# Substitutions in a nanobody against a bacterial acyl carrier protein

Target, bacterial acyl carrier protein: MESIIRDRIEETFLNELPVESLRQLAIDLNEEGIGKDTILKEFHEFDAFLIKEWRDIEVDILEDVIDMMTGYYVGRNLELK

Starting nanobody, numbered sequentially along its chain: QVQLVESGGGLVQAGGSLRLSCAASGRDFRILDMAWFRRAPGKEREFVAAIEFSTDDTYYTDSVKGRFTISRDHAKNTVSLQMNSLRPEDTAVYYCAAAAYDFGRGRVTISWGQGTRVTVSA

Modelled complex:
Amino acid sequence: MESIIRDRIEETFLNELPVESLRQLAIDLNEEGIGKDTILKEFHEFDAFLIKEWRDIEVDILEDVIDMMTGYYVGRNLELK
Amino acid sequence: QVQLVESGGGLVQAGGSLRLSCAASGRDFRILDMAWFRRAPGKEREFVAAIEFSTDDTYYTDSVKGRFTISRDHAKNTVSLQMNSLRPEDTAVYYCAAAAYDFGRGRVTISWGQGTRVTVSA
């Protein structure tokens, strides 16, 4: 589970629109039956990993989507269950 | 928020030395790691050196190992980069970075300085 989600996040960073791709991944995971709290936990854990790797560009992308998931991105917030 | 200010850059002849410094300031943070990156003209920013504040463990990119030394001031949130045996290919803007726990946001964030220019002439 964790390894599969990490691999899917990594794939979004290769996209020409990585914020949109990662936002769509959060939707896709939720539609696959993974709850909001679990997705958020996995995203936070991956954020910590990216910080330790000094991957600042990917940190910015991931934190934008986390903000969308937690209600802190006006106009782009996600409602997951 | 953590603000980072670099100093110590300049023009130096090949074989010379420079010492860069970076001071972290702000409110409600705890530094976990600090690092130096550099960007040469026309190139991407690259990792140079890092130090973990909890352990004083240091890490270097291969091209600077044995020539550069990262250190920190245990009484302050300050990191230094001693650069010896400088080469023209070390010419770059050097950026300080910090990974810090931001108590206001409740998470670890990465902050960057404005950069200090180092020019190594042949």
């Amino acid at each position: 589970m964790e390894s599969i989600i990490r691999d899917r996040i990594e794939e979004t960073f290769l996209n020409e629109l990585p914020v949109e791709s990662l936002r769509q991944l959060a939707i896709d995971l939720n539609e696959e039956g993974i709850g909001k709290d679990t997705i958020l936990k996995e995203f936070h854990e991956f954020d910590a990993f990216l910080i330790k790797e000094w991957r600042d560009i990917e940190v910015d992308i991931l934190e934008d989507v986390i903000d969308m998931m937690t209600g802190y991105y006006v106009g782009r917030n996600l409602e997951l269950k | 928020q953590v603000q980072l200010v670099e100093s110590g850059g300049g023009l130096v002849q090949a074989g010379g030395s420079l010492r860069l410094s970076c001071a972290a300031s702000g409110r409600d943070f705890r530094i976990l790691d600090m690092a130096w990156f550099r960007r040469a003209p026309g190139k991407e920013r690259e990792f140079v050196a890092a130090i973990e504040f909890s352990t004083d463990d240091t890490y270097y990119t291969d091209s600077v190992k044995g020539r550069f030394t990262i250190s920190r001031d245990h009484a302050k949130n300050t990191v230094s980069l001693q650069m010896n045996s400088l080469r023209p290919e070390d010419t770059a803007v050097y950026y300080c970075a910090a990974a810090a726990y931001d108590f206001g946001r409740g998470r670890v964030t990465i902050s960057w300085g404005q950069g200090t220019r180092v020019t190594v002439s042949a």

All structures and binding outcomes here are computational predictions, and none has been measured.

## Candidate 1

Changing T to S at position 109, in the binder's CDR3 loop, gives a predicted gain. Serine keeps the hydroxyl group and drops a methyl, but neither residue makes a lasting contact with the target, so the contacts do not explain the gain. This candidate becomes the current lead.

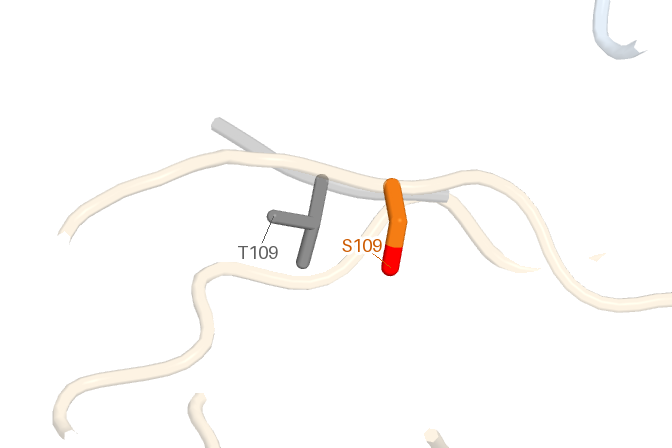
T to S at position 109, with the old side chain gray and the new one orange; target residues, blue in close-ups, are too distant to appear here. Throughout, dashed lines are the polar contacts of just the one model drawn; the description keeps to bonds found in a majority of the models.

## Candidate 2

Two substitutions, M to W at position 34 in CDR1 and E to I at position 52 in CDR2, bring a predicted loss. Residue 34 only grazes target W54 in either form. Isoleucine cannot keep the salt bridge from binder E52 to target K52, and binder D33 loses its bridge to that lysine too. Lost charge pairing is a plausible cause, though the tryptophan may contribute. Neither substitution is kept.

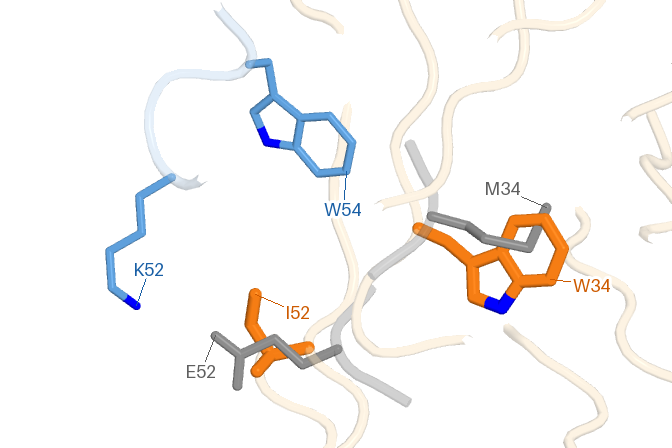
M to W at position 34 and E to I at position 52, with target K52 and W54.

## Candidate 3

Replacing R with K at position 107 in CDR3 leaves predicted binding about the same. Arginine forms salt bridges with target E63 and D67, lysine with D64 and D67, and both rest against E63. This acidic patch seems to accept either long, positive side chain. The current lead keeps R107.

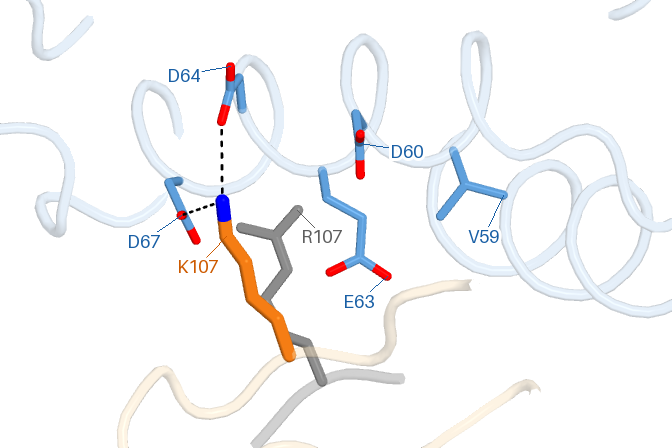
R to K at position 107, with target D60, E63, D64 and D67.

## Candidate 4

Combining A to L at position 97 with R to K at position 107, both in CDR3, produces a large predicted loss. No reliable bound structure emerges. Since K107 alone makes little difference, suspicion falls on the leucine: binder A97 lies against target W54, where there may be too little room for it. The current lead stands.

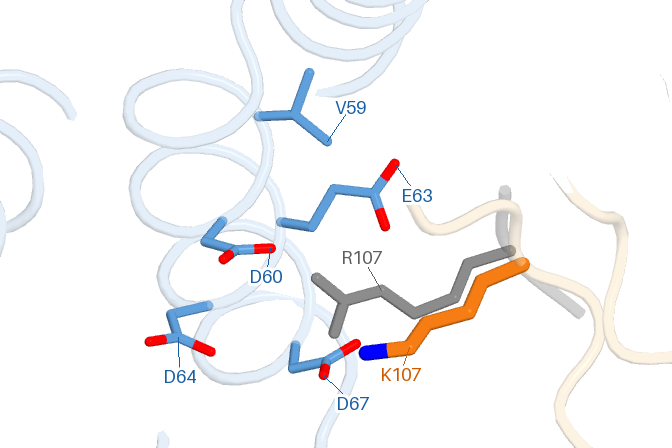
R to K at position 107, overlaid on the earlier pose, with target D60, E63, D64 and D67.

## Candidate 5

With R to N at position 107 and I to V at position 110, the nanobody is predicted to bind far more weakly, and it cannot be placed on the target with confidence. Asparagine lacks the charge that pairs with target E63 and D67, while valine shortens a side chain that sits against target W54 and D56. Either could matter, and both are dropped.

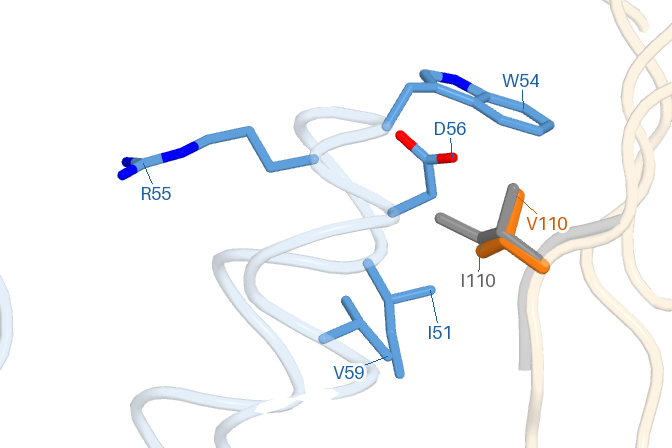
I to V at position 110, overlaid on the earlier pose, with target I51, W54, D56 and V59.

## Candidate 6

Y to R at position 101 and V to T at position 108, both in CDR3, yield a large predicted gain. Residue 101 has no persistent target contact before or after. T108 lies against target I51, as valine does, and a backbone hydrogen bond now joins it to target E63. Nearby, binder R105 settles against target Y72, and binder R107 gains a hydrogen bond to the backbone of target D60.

The loop appears to seat better, and extra positive charge may suit this acidic target, but neither substitution can be credited alone. Both enter the current lead, alongside S109.

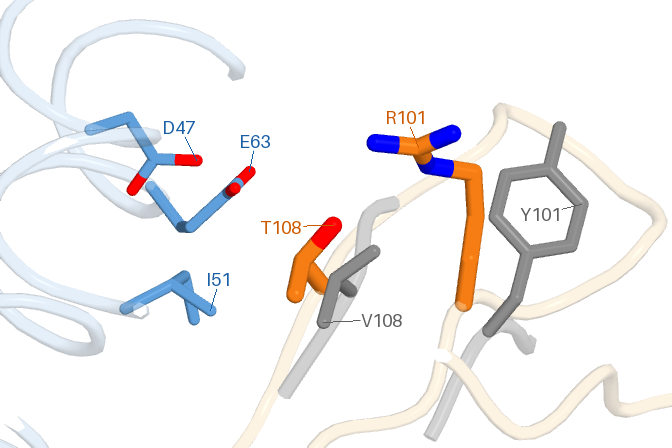
V to T at position 108 and Y to R at position 101, with target D47, I51 and E63.

## Candidate 7

A to D at position 99 and T to K at position 108 cause a large predicted loss, leaving no dependable model of the complex. In the current lead, A99 touches target I51 and W54, and T108 also touches I51. Placing charged groups against this nonpolar surface probably costs them water without supplying partners. The pair is discarded.

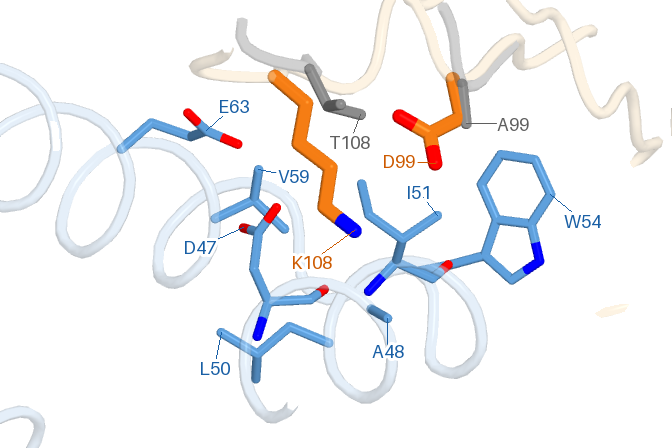
A to D at position 99 and T to K at position 108, overlaid on the earlier pose, with target D47, I51, W54 and E63.

## Candidate 8

A single substitution, R to Y at position 107, is predicted to weaken binding greatly. Arginine bridges to target D64 and D67, lies along E63 and hydrogen bonds to the D60 backbone; with tyrosine, the binding arrangement becomes uncertain. Set beside the tolerated lysine, this suggests that the site needs a flexible, positive side chain, for which a neutral ring is a poor replacement. R107 stays.

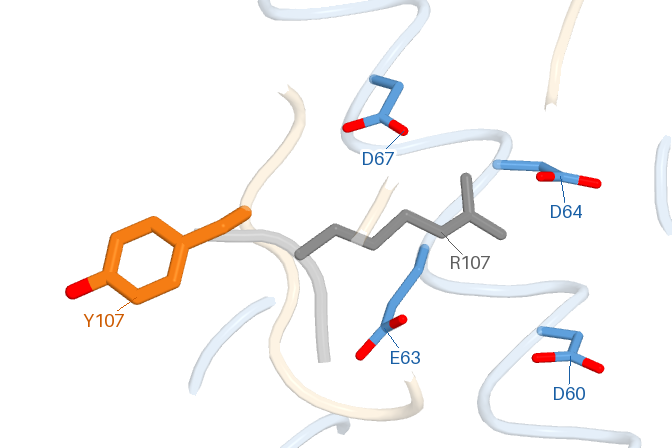
R to Y at position 107, with target D60, E63, D64 and D67.

## Candidate 9

A to M at position 35 in CDR1, together with R to G at position 107, leads to a large predicted loss. The nanobody sits differently on the target: residue 35 leaves target W54 for V74, and glycine retains none of arginine's contacts with the acidic patch. Crowding at W54 and lost charge pairing could each encourage the shift. The current lead is unchanged.

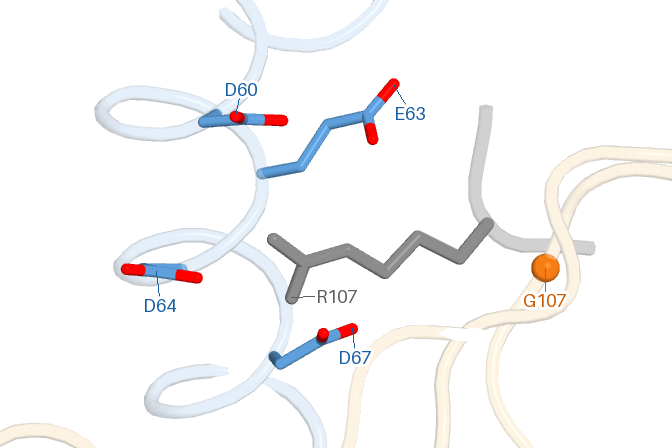
R to G at position 107, with target D60, E63, D64 and D67.

## Candidate 10

With E to D at position 52 and T to V at position 108, the nanobody is predicted to bind more tightly. The shorter acid still pairs with target K52. The restored valine keeps both the packing against target I51 and the backbone hydrogen bond to E63, so that bond does not require threonine's hydroxyl.

Binder R107 loses its hydrogen bond to the target D60 backbone, although it now forms a salt bridge with that residue. The contacts do not reveal which substitution helps. This becomes the current lead, carrying D52, R101 and S109.

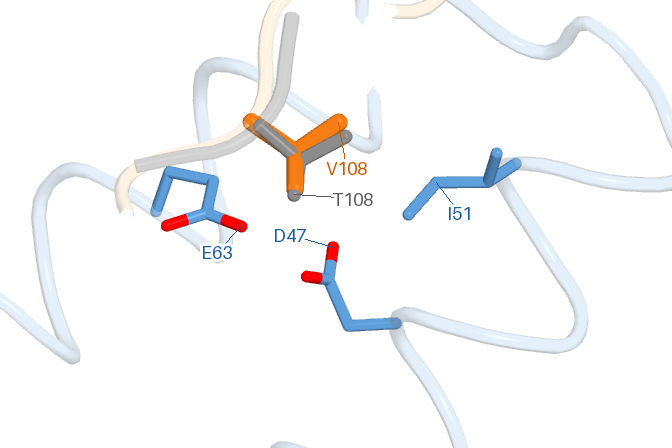
T to V at position 108, with target D47, I51 and E63.

## Candidate 11

A to R at position 99 and R to L at position 107 result in a large predicted loss. R99 adds hydrogen bonds to the backbone of target I51 and K52, yet binder D33 and D52 both lose their salt bridges to K52, and D33 parts from target W54. Leucine still touches target E63 but cannot pair with D60, D64 or D67. The new bonds apparently fail to repay these losses, and neither substitution is retained.

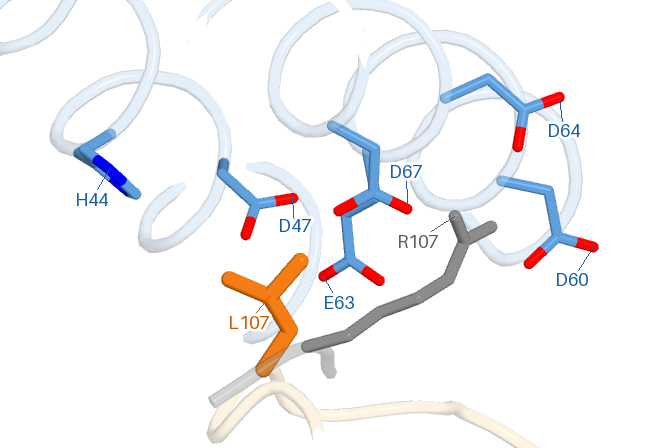
R to L at position 107, with target residues including D60, E63, D64 and D67.

## Candidate 12

After S to A at position 109 and I to L at position 110, predicted binding is far weaker. Alanine gives up only a glancing contact with target D60, and leucine meets target W54 and D56 as isoleucine does. However, neighboring binder V108 loses its backbone hydrogen bond to target E63. Even conservative substitutions may nudge a backbone out of place, though which one matters here is unresolved. Both are set aside.

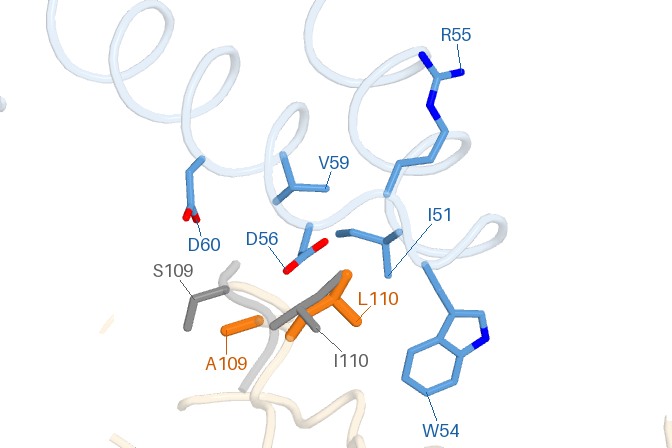
S to A at position 109 and I to L at position 110, with target W54, D56, V59 and D60.

## Candidate 13

Changing A to V at position 97 makes no appreciable difference to predicted binding. Valine maintains the contact with target W54, and binder I110 picks up one with target V59, to no evident benefit. The site seems to have room for modest growth, though probably not for the leucine of candidate 4. The current lead keeps alanine.

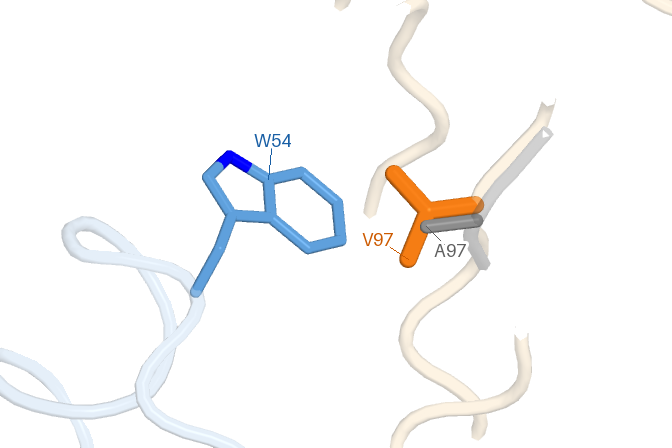
A to V at position 97, with target W54.

## Candidate 14

D to P at position 52 and S to F at position 109 give a large predicted loss, with no trustworthy placement of the nanobody. Proline removes an acid that pairs with target K52 and may distort CDR2. Phenylalanine puts a bulky ring where serine just brushes target D60. Their effects cannot be separated, and neither goes forward.

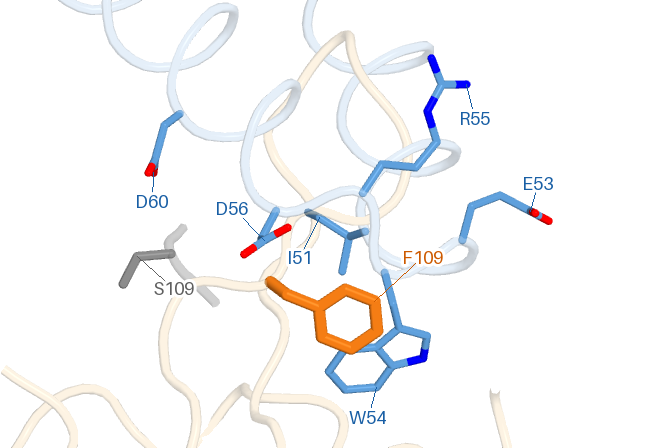
S to F at position 109, overlaid on the earlier pose, with target residues including W54, D56 and D60.

## Candidate 15

The candidate carrying R to H at position 107 and I to V at position 110 is predicted to bind much more weakly, and its bound structure is uncertain. Histidine is shorter than arginine and mostly uncharged at neutral pH, so it is unlikely to sustain the bridges to target D60, D64 and D67. As in candidate 5, the smaller side chain beside target W54 may share responsibility. The current lead holds.

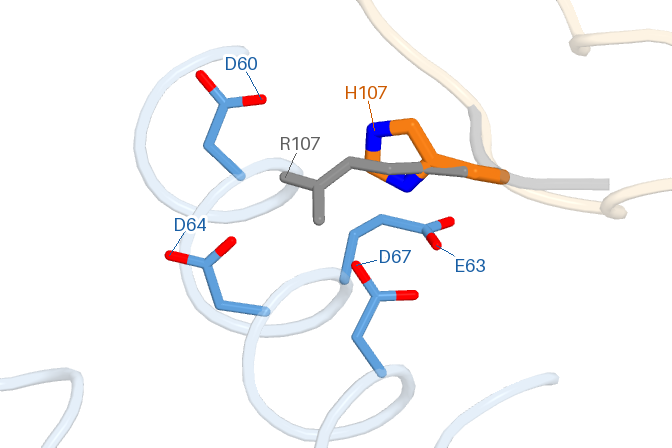
R to H at position 107, overlaid on the earlier pose, with target D60, E63, D64 and D67.

## Candidate 16

A to L at position 35 and A to V at position 99 bring a large predicted loss, and no convincing complex is modelled. Both alanines lie against target W54. Their replacements are also nonpolar, which points to size: together they may fill the space that the tryptophan needs. Both alanines remain.

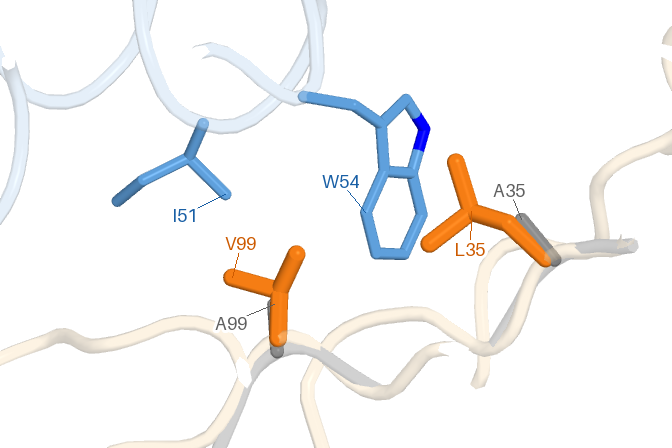
A to L at position 35 and A to V at position 99, overlaid on the earlier pose, with target I51 and W54.

## Candidate 17

V to I at position 108 and S to T at position 109 leave predicted binding essentially level. Isoleucine preserves the packing with target I51 and the backbone hydrogen bond to E63, while threonine loses a marginal contact with D60. Serine's earlier advantage may depend on context or be offset by the isoleucine. The current lead is retained.

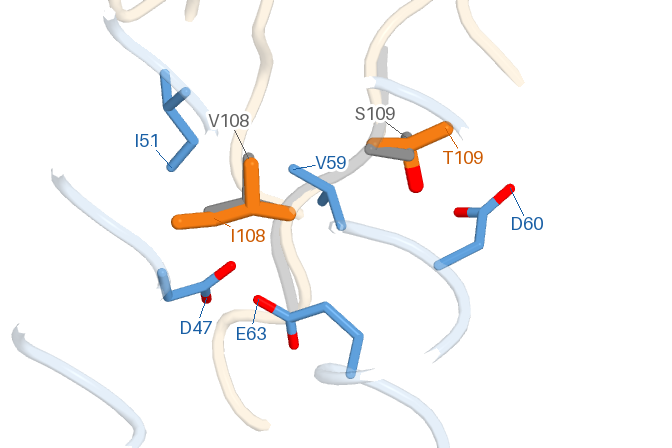
V to I at position 108 and S to T at position 109, with target I51, D60 and E63.

## Candidate 18

With T to E at position 55 in CDR2 and V to I at position 108, predicted binding is about the same. Binder residue 55 makes no stable target contact in either form, and I108 reproduces valine's contacts with target I51 and E63. Position 108 again appears to tolerate an extra carbon. Neither substitution is adopted.

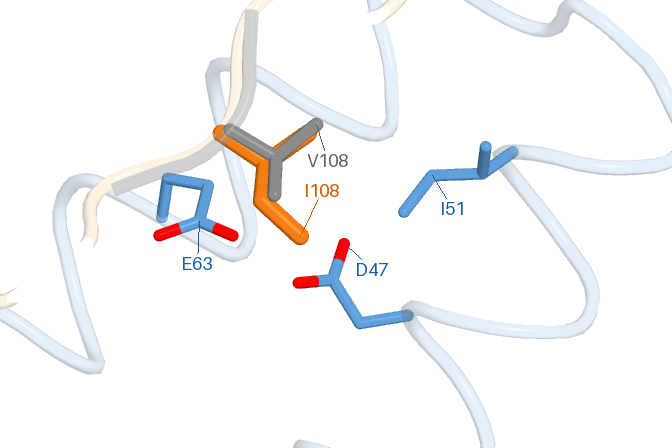
V to I at position 108, with target D47, I51 and E63.

## The final design

Candidate 10 is the best overall and is predicted to bind far more tightly than the starting nanobody, with a confidently modelled interface. It carries E to D at position 52, Y to R at position 101 and T to S at position 109.

Final sequence: QVQLVESGGGLVQAGGSLRLSCAASGRDFRILDMAWFRRAPGKEREFVAAIDFSTDDTYYTDSVKGRFTISRDHAKNTVSLQMNSLRPEDTAVYYCAAAARDFGRGRVSISWGQGTRVTVSA

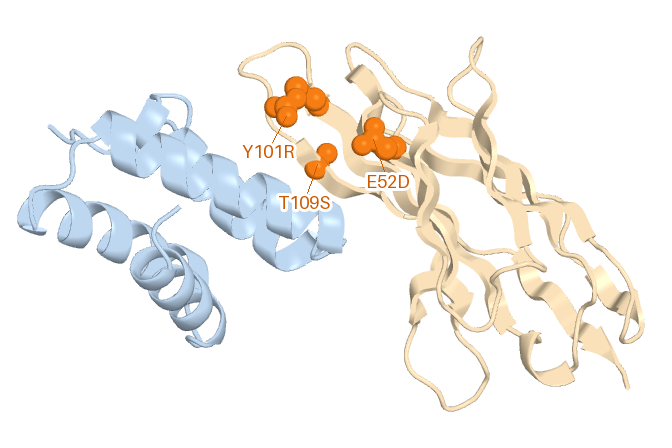
The final complex, with the target pale blue, the binder pale orange and the side chains that differ from the start as orange spheres.

## What this target wants from a binder

The predictions favor a nonpolar pocket with room for target W54, which sits in a loop. Binder A35, F37, A97, A99 and I110 surround it, while I110 and framework W112 also engage target D56. Small residues seem best at positions 35, 97 and 99: valine is tolerated at 97, but every other enlargement, always paired with another substitution, comes with a large predicted loss. So does every candidate that replaces I110. Beside this pocket, acids at binder positions 33 and 52 are favored as partners for target K52.

The target's helical acidic patch of D60, E63, D64 and D67 calls for long, positive side chains. Arginine or lysine serves at binder position 107, and binder R105 adds salt bridges to E63 and D67 while resting against target I66 and Y72. Binder position 108 suits an uncharged, beta-branched residue (valine, threonine or isoleucine) that meets target I51 and keeps the backbone hydrogen bond to E63. Binder R101 and S109 are worth retaining, although direct contacts do not establish a role for them.

Above all, the predictions favor designs that avoid crowding target W54, placing charges against target I51, or removing the charged partners of target K52 and the acidic patch.